Substitutions in an antibody against a BolA family regulator

The target is a BolA family transcriptional regulator from an Acetobacteraceae bacterium: MPESEQLVDSKPRFKRVSRILTEFFPGDSIKIVDESHRHAKHVGRIEKKGTAEGAEETHFAIEIASEKFKDLSRIDRQRMIHDLLKEEFETGLHSLKLSLKEI

The starting antibody Fv, numbered sequentially along each chain (H: heavy, L: light; target residues unprefixed): VH: EVQLVESGGDLVKPGGSLKLSCAASGFTSFVIGESWVRQTPDKRLEWVATIRFGGRYKYYPDTVKGRFTISRDNAKNTLYLQMSSLKSEDTAMYYCTRDTYGGGGSVGTMDYWGQGTSVTVSS VL: NIMMTQSPSSLAVSAGEKVTMNCKSSQSLLIEQLKESKLAWYQQKPGQSPKLLIYWASDRASGVPDRFTGSGSGTDFTLTISSVQTEDLAVYYCHQDYVSNSDTFGGGTKLEIK

Backbone model:
Amino acid sequence: MPESEQLVDSKPRFKRVSRILTEFFPGDSIKIVDESHRHAKHVGRIEKKGTAEGAEETHFAIEIASEKFKDLSRIDRQRMIHDLLKEEFETGLHSLKLSLKEI
Amino acid sequence: EVQLVESGGDLVKPGGSLKLSCAASGFTSFVIGESWVRQTPDKRLEWVATIRFGGRYKYYPDTVKGRFTISRDNAKNTLYLQMSSLKSEDTAMYYCTRDTYGGGGSVGTMDYWGQGTSVTVSS
Amino acid sequence: NIMMTQSPSSLAVSAGEKVTMNCKSSQSLLIEQLKESKLAWYQQKPGQSPKLLIYWASDRASGVPDRFTGSGSGTDFTLTISSVQTEDLAVYYCHQDYVSNSDTFGGGTKLEIK
Repeated sequence: MPESEQLVDSKPRFKRVSRILTEFFPGDSIKIVDESHRHAKHVGRIEKKGTAEGAEETHFAIEIASEKFKDLSRIDRQRMIHDLLKEEFETGLHSLKLSLKEI
Repeated sequence: EVQLVESGGDLVKPGGSLKLSCAASGFTSFVIGESWVRQTPDKRLEWVATIRFGGRYKYYPDTVKGRFTISRDNAKNTLYLQMSSLKSEDTAMYYCTRDTYGGGGSVGTMDYWGQGTSVTVSS
Repeated sequence: NIMMTQSPSSLAVSAGEKVTMNCKSSQSLLIEQLKESKLAWYQQKPGQSPKLLIYWASDRASGVPDRFTGSGSGTDFTLTISSVQTEDLAVYYCHQDYVSNSDTFGGGTKLEIK
């Protein structure tokens, strides 16, 4: 039994993002890193409310290498990934760092 | 070459049902989403449904939620709008649209529109 | 829902004149991560389907003449036609799809050529 699937509730955004990107870039190299721990202590947010319930998955770094980028400009690649993850930004994803390479 | 073709529009009575189809052909670009937009007799445009990721996400405005269902058949490359409990205010020309990236001027908004299919809801 | 208000509702100009029409959203359409506003303009000529003119507030769709210019950000947007041609007779709609569960069009600006 894969223990990681039982832990989906602990990393629900990571799992959703992984599922979406794998569906749209099947067989491609995809690397997803949750960097939220580096940004959890924004001054205004600390003073508003504690984070004892768990840090939100708010900052991701994503690398994708795909033939699908061949005819897309750099800005269009960024626009496309943002549109793919639109619901995630609406529910608390704050920042993406992107490396989107054609192969 | 690239085409969206709607069909299934008809005259129906209030409370009736109708299923619209939109056949797509000639697309080589990356499709993010598909939508139905209607144009009422007063020429206002109103969004009525969106489907994203081949069916994973479906969105509706409150005016049609619970009465309309968007769906697609990936094998036939065909989008559907199942309409039920139809009201006179549902009378409109119904367009299907696509949000694409890649070819042409595609940039993740309704960059392709069909010619429309007419729905009239009248006693 | 995000309300989209267009003005004027109609106008008439002579060919060759400059035209400006406005679109205002009830909330910001700015996507901070991209620093771009999710606003589009559509042209609908008589008897035709809407056709995309401008996306991301200021980019022209393929085949759209450069006399069409989109500008603005956040809540206030403008479509400008620098020298109106007779074939520009149409209704012009602005549109936002900033959030997934809301898609809204403005009420349109009807452009007539004298």

All structures here are computed, and every verdict on binding comes from a prediction about the interface, not a measurement.

Round 1. Problem: H:F30 rests against F24, K68 and L84, H:R52 bonds to D83's backbone and E87, H:Y59 hydrogen-bonds to E87, and L:V99 grazes K86 and E90. What follows from F to I at position H:30, R to K at H:52, Y to H at H:59 and V to P at L:99? Solution: Predicted affinity is lower, so the start remains the parent. H:I30 loses L84, H:H59 hardly reaches E87, and H:K52 keeps the salt bridge but sits near positive K86. Lost hydrogen bonds may matter, though no substitution is isolated.

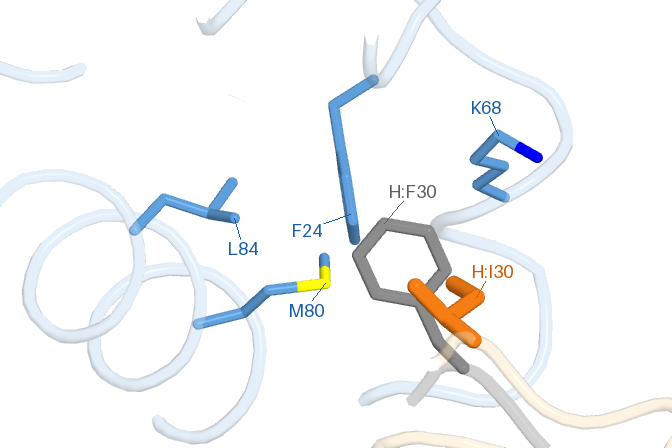
F to I at H:30 beside F24, K68 and L84, with the old side chain gray, the new orange and target residues blue. Throughout, dashed lines are the polar contacts of just the one model drawn; the text goes by what most predictions agree on, which may be fewer bonds.

Round 2. Problem: H:Y101 lies against R79, M80 and D83 and hydrogen-bonds there, while L:D97 makes a backbone hydrogen bond with K86. How do Y to V at position H:101 and D to W at L:97 fare? Solution: The calculation strongly disfavors the pair and finds no reliable pose. Valine lacks tyrosine's reach and hydroxyl, but the bulky tryptophan could also be responsible.

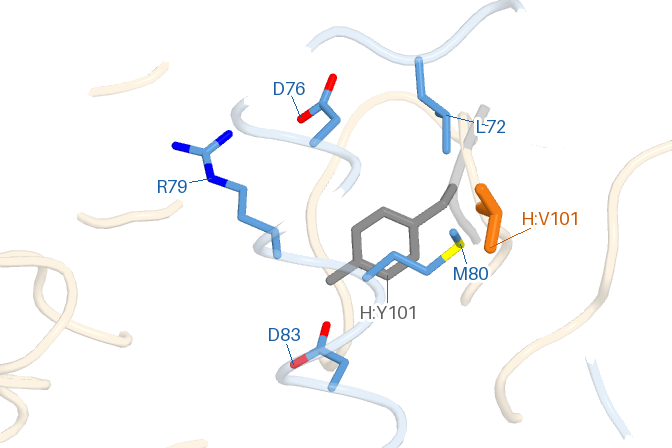
Y to V at H:101, overlaid on the parent's pose near R79, M80 and D83.

Round 3. Problem: H:V107 has no stable contact, and H:G108 brushes D83. What comes of V to T at position H:107 with G to N at H:108? Solution: The variant scores far below the parent. The pose shifts, H:N108 meets R19 and E23, and H:F30 leaves F24. The loop may need glycine's flexibility.

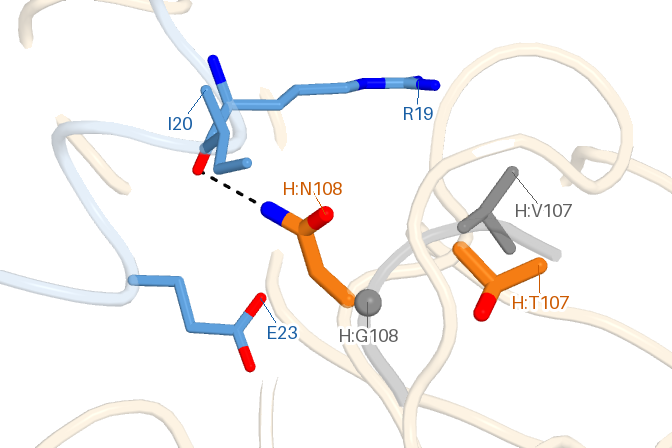
G to N at H:108 and V to T at H:107 near R19 and E23, with the parent overlaid on the new pose.

Round 4. Problem: H:F30 contacts F24, K68 and L84. What does F to S at position H:30 do alone? Solution: It is predicted to boost binding and becomes the parent. Serine touches only F24, but the pose shifts and H:R52 gains a salt bridge with D83 and packing against E87. Removing the ring probably lets the antibody settle closer to these acids, although H:D99 also approaches the like-charged D83.

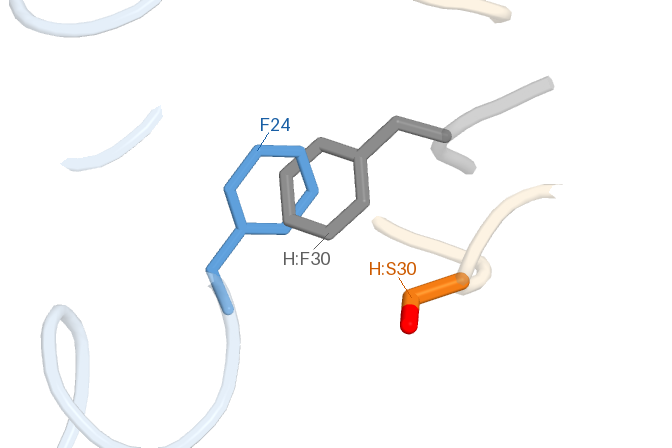
F to S at H:30 beside F24, with the earlier binder overlaid on the new pose.

Round 5. Problem: H:R52 now pairs with both D83 and E87. How does R to D at position H:52 compare? Solution: Predicted affinity is much lower. The antibody docks differently, with H:D52 against F24 and paired with K68. The acidic patch presumably repels aspartate.

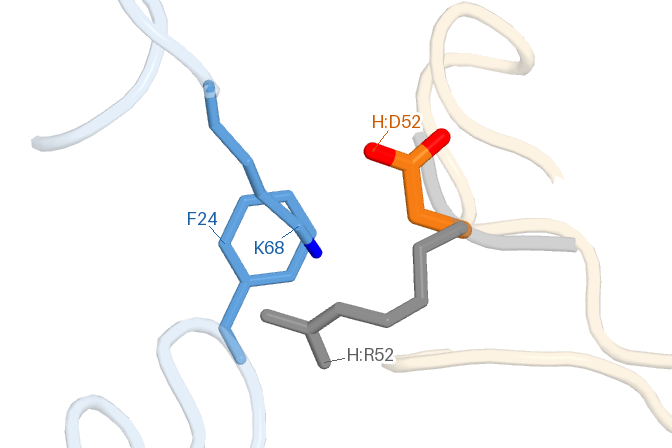
R to D at H:52 near F24 and K68, with the parent overlaid on the new pose.

Round 6. Problem: L:L34 lies against Q78, R79 and H82, and L:V99 skims K86 and E90. What happens with L to M at position L:34 and V to S at L:99? Solution: The calculation favors the pair, which is carried forward. Both residues keep the same partners, so contacts do not explain the gain. Flexible methionine may fit the helix better, or serine may suit its charged surroundings.

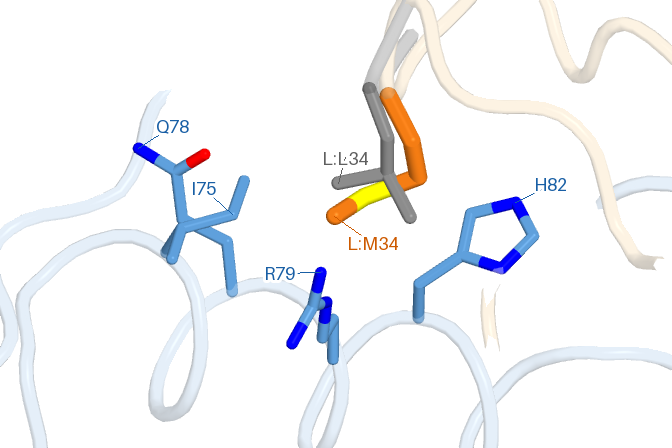
L to M at L:34 beside Q78, R79 and H82.

Round 7. Problem: H:G54 has no lasting contact with the target. What is the effect of G to N at position H:54? Solution: It is expected to reduce affinity. Asparagine finds no partner either, so in this setting it may restrict the loop without compensation.

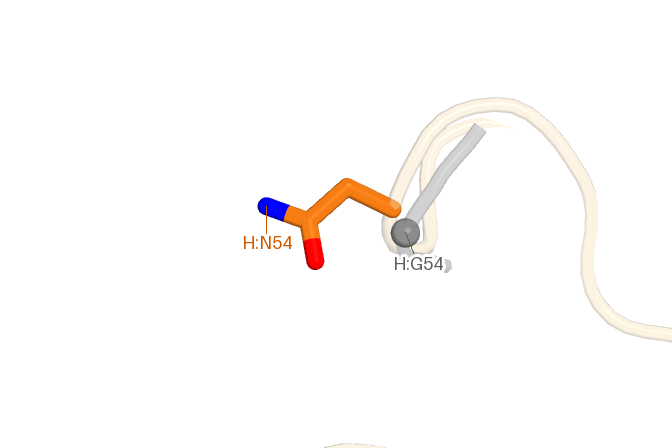
G to N at H:54, with no target residue close enough to draw.

Round 8. Problem: H:M110 also makes no stable contact. How does M to A at position H:110 fare? Solution: This is predicted to diminish binding sharply. Alanine stays off the target, but H:Y101 loses packing against F24 and D83, and H:V107 leaves M80. Methionine probably supports the CDR-H3 loop from behind.

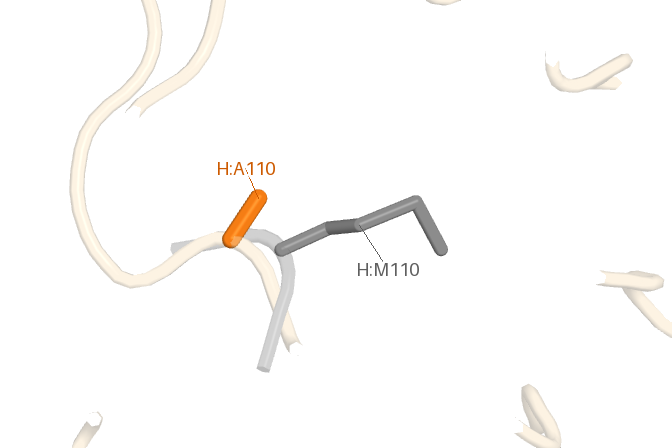
M to A at H:110, with no target residue close enough to draw.

Round 9. Problem: L:W56 leans on R79, and L:D97 now only grazes K86. What follows from W to S at position L:56 with D to Y at L:97? Solution: The pair scores far below the parent. L:S56 scarcely reaches R79, and H:Y101 loses D83. L:Y97 makes a backbone hydrogen bond with K86 and L:K38 pairs with D83, evidently without compensating. Losing the ring against arginine is one plausible cause.

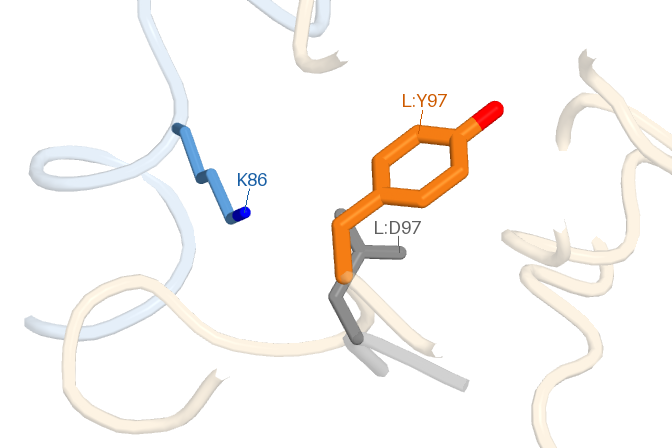
D to Y at L:97 beside K86.

Round 10. Problem: H:V107 currently touches M80. What does V to S at position H:107 do? Solution: Predicted affinity is about unchanged, and the parent stays. Serine also touches M80, suggesting that valine's hydrophobic bulk adds little.

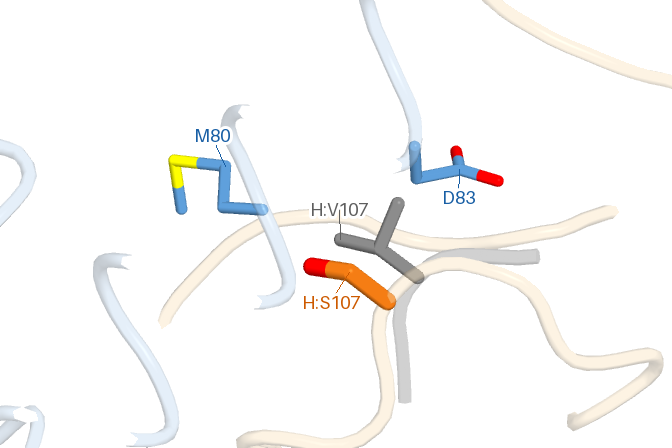
V to S at H:107 near M80 and D83.

Round 11. Problem: H:F53 contacts I20 and L84, H:G54 has no partner, H:V107 touches M80, and L:I31 touches H82. What comes of F to L at position H:53, G to N at H:54, V to S at H:107 and I to L at L:31? Solution: The set is expected to enhance affinity and becomes the parent. H:L53 adds F24 to its hydrophobic partners and H:N54 hydrogen-bonds to E23, while H:S107 and L:L31 make no stable contact. Asparagine was disfavored alone, so neighboring leucine may help position it, though no single substitution can be credited.

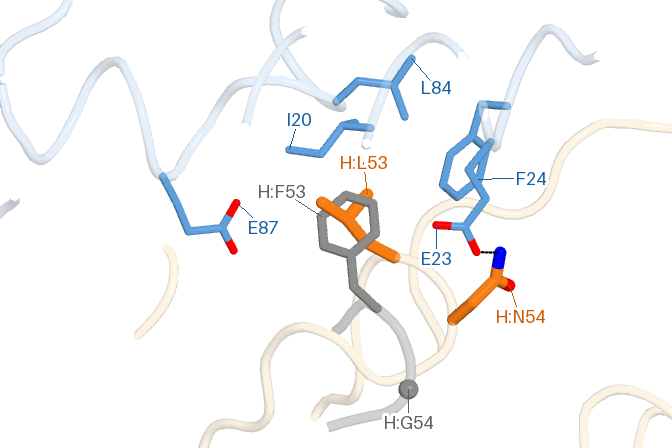
F to L at H:53 and G to N at H:54 near I20, E23, F24 and L84.

Round 12. Problem: H:L53 contacts I20, F24 and L84, H:N54 bonds to E23, L:M34 touches R79 and H82, and L:S99 skims K86 and E90. How do L to F at position H:53, N to G at H:54, M to L at L:34 and S to K at L:99 compare? Solution: Predicted affinity is lower. L:L34 adds Q78 and L:K99 remains peripheral, but H:F53 misses F24 and the E23 hydrogen bond disappears. Those losses may contribute.

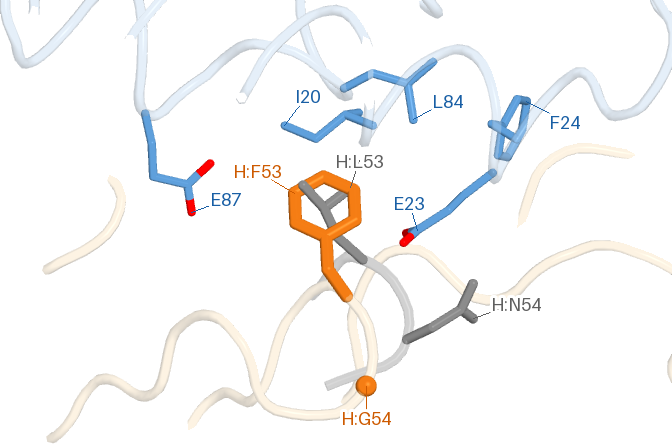
L to F at H:53 and N to G at H:54 near I20, E23, F24 and L84.

Round 13. Problem: H:G103 brushes D71. What if G to K at position H:103 accompanies L to F at H:53, M to L at L:34 and S to K at L:99, whose parent contacts were just described? Solution: The calculation heavily disfavors this set. The pose shifts, taking H:K103 toward R16 and L:L34 to S18, R19 and T22, and H:R52 loses its D83 salt bridge. Lysine may disturb CDR-H3, but its effect is not isolated.

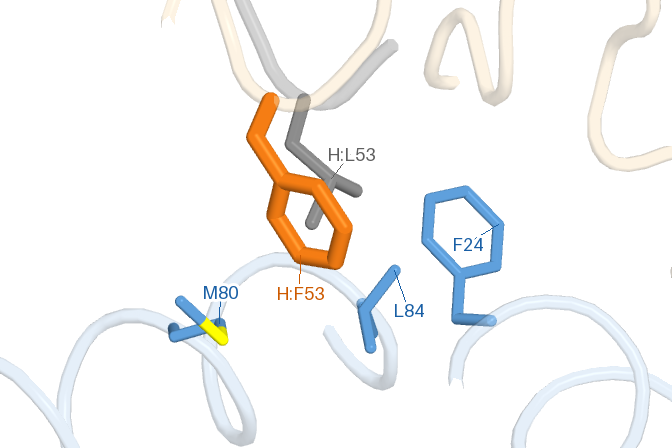
L to F at H:53 near F24, M80 and L84, with the parent overlaid on the new pose.

Round 14. Problem: H:Y59 lies against E87 and hydrogen-bonds to it. What does Y to G at position H:59 do? Solution: The variant scores below the parent. Glycine loses both interactions. Since histidine also barely reached E87 in round 1, tyrosine's length and hydroxyl probably matter.

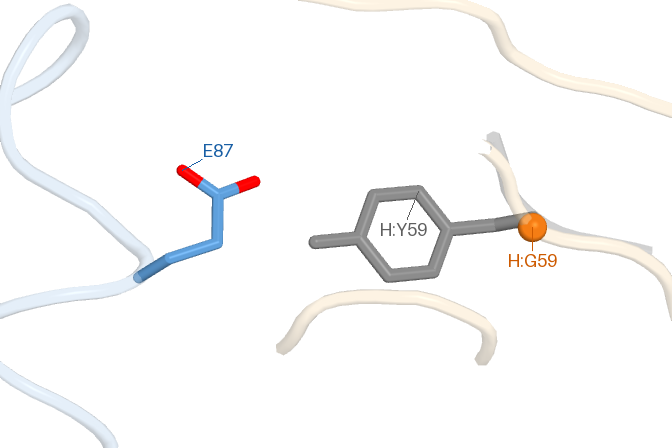
Y to G at H:59 beside E87.

Round 15. Problem: H:S106 hydrogen-bonds to D76. What is the effect of S to E at position H:106? Solution: It is predicted to diminish binding. Glutamate only grazes D71 and D76, and the bond between H:N54 and E23 is also lost. Charge repulsion is a likely cause.

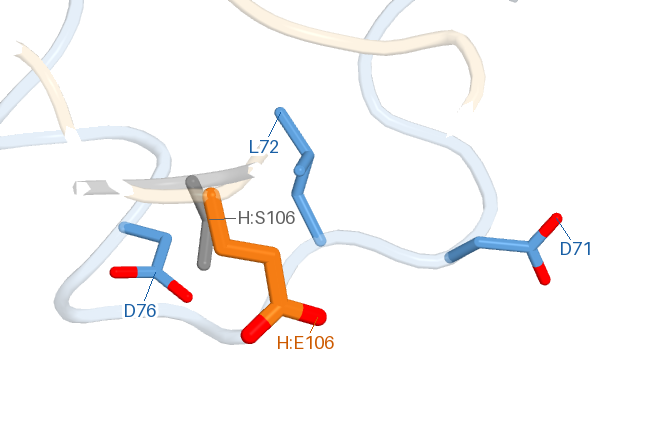
S to E at H:106 near D71 and D76.

Round 16. Problem: H:R52 bridges D83 and E87 and rests against K86. How does R to Y at position H:52 fare? Solution: Predicted affinity is far lower, and no dependable pose emerges. Like aspartate, tyrosine lacks the positive charge this site appears to need.

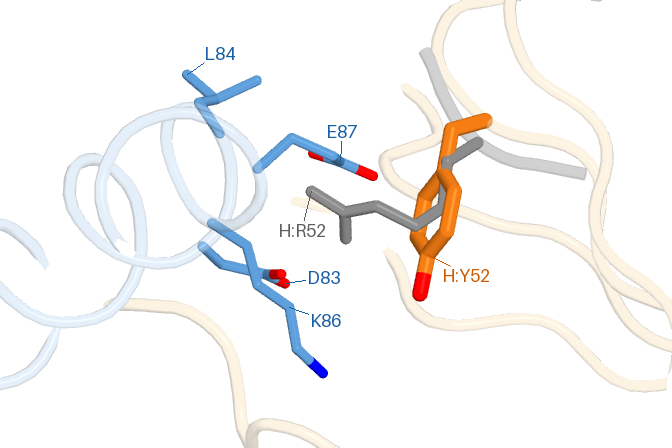
R to Y at H:52, overlaid on the parent's pose near D83, K86 and E87.

Round 17. Problem: Framework residue L:Y55 grazes R79, with which L:D59 forms a salt bridge. What follows from Y to F at position L:55 and D to L at L:59? Solution: The pair is expected to reduce affinity greatly. Neither new residue holds the target, the pose shifts, and H:Y101 and L:M34 also leave R79. The lost salt bridge is the likelier cause, though the missing hydroxyl may contribute.

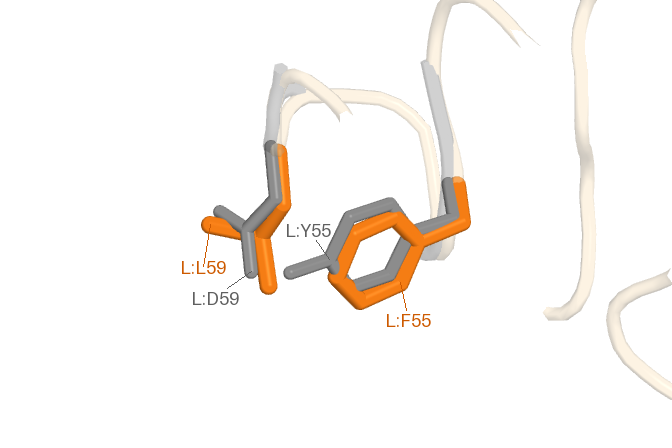
D to L at L:59 and Y to F at L:55, with the parent overlaid on the new pose and no target residue close enough to draw.

The best design comes from round 11, retains the substitutions of rounds 4 and 6, and has a predicted affinity far above the start: VH: EVQLVESGGDLVKPGGSLKLSCAASGFTSSVIGESWVRQTPDKRLEWVATIRLNGRYKYYPDTVKGRFTISRDNAKNTLYLQMSSLKSEDTAMYYCTRDTYGGGGSSGTMDYWGQGTSVTVSS VL: NIMMTQSPSSLAVSAGEKVTMNCKSSQSLLLEQMKESKLAWYQQKPGQSPKLLIYWASDRASGVPDRFTGSGSGTDFTLTISSVQTEDLAVYYCHQDYSSNSDTFGGGTKLEIK

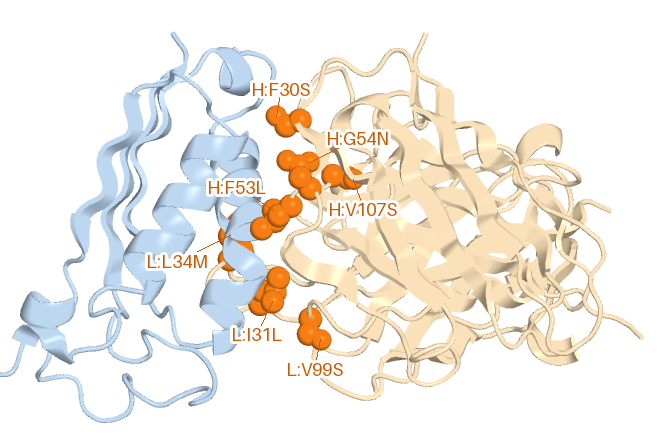
The final complex, with the target pale blue, the binder pale orange and side chains that differ from the start as orange spheres.

The predictions favor a binder that matches the charges along the target's helices. D83 and E87 call for arginine at H:52, supported by tyrosine at H:59. R79 sits among the acids L:E36 and L:D59 and the rings of L:W56 and H:Y101, which also hydrogen-bonds to D83. Leucine at H:53 covers I20, F24 and L84, while H:N54 and H:R56 engage E23, with asparagine favored only alongside other changes. Small serine suits H:30 and H:106, and L:M34 with L:S99 is favored as a pair.

The calculations argue against acidic side chains facing D76, D83 or E87, stripping away R79's partners, and shrinking H:M110. Replacing the glycines at H:103 or H:108 also looks risky, though each was changed only in combination.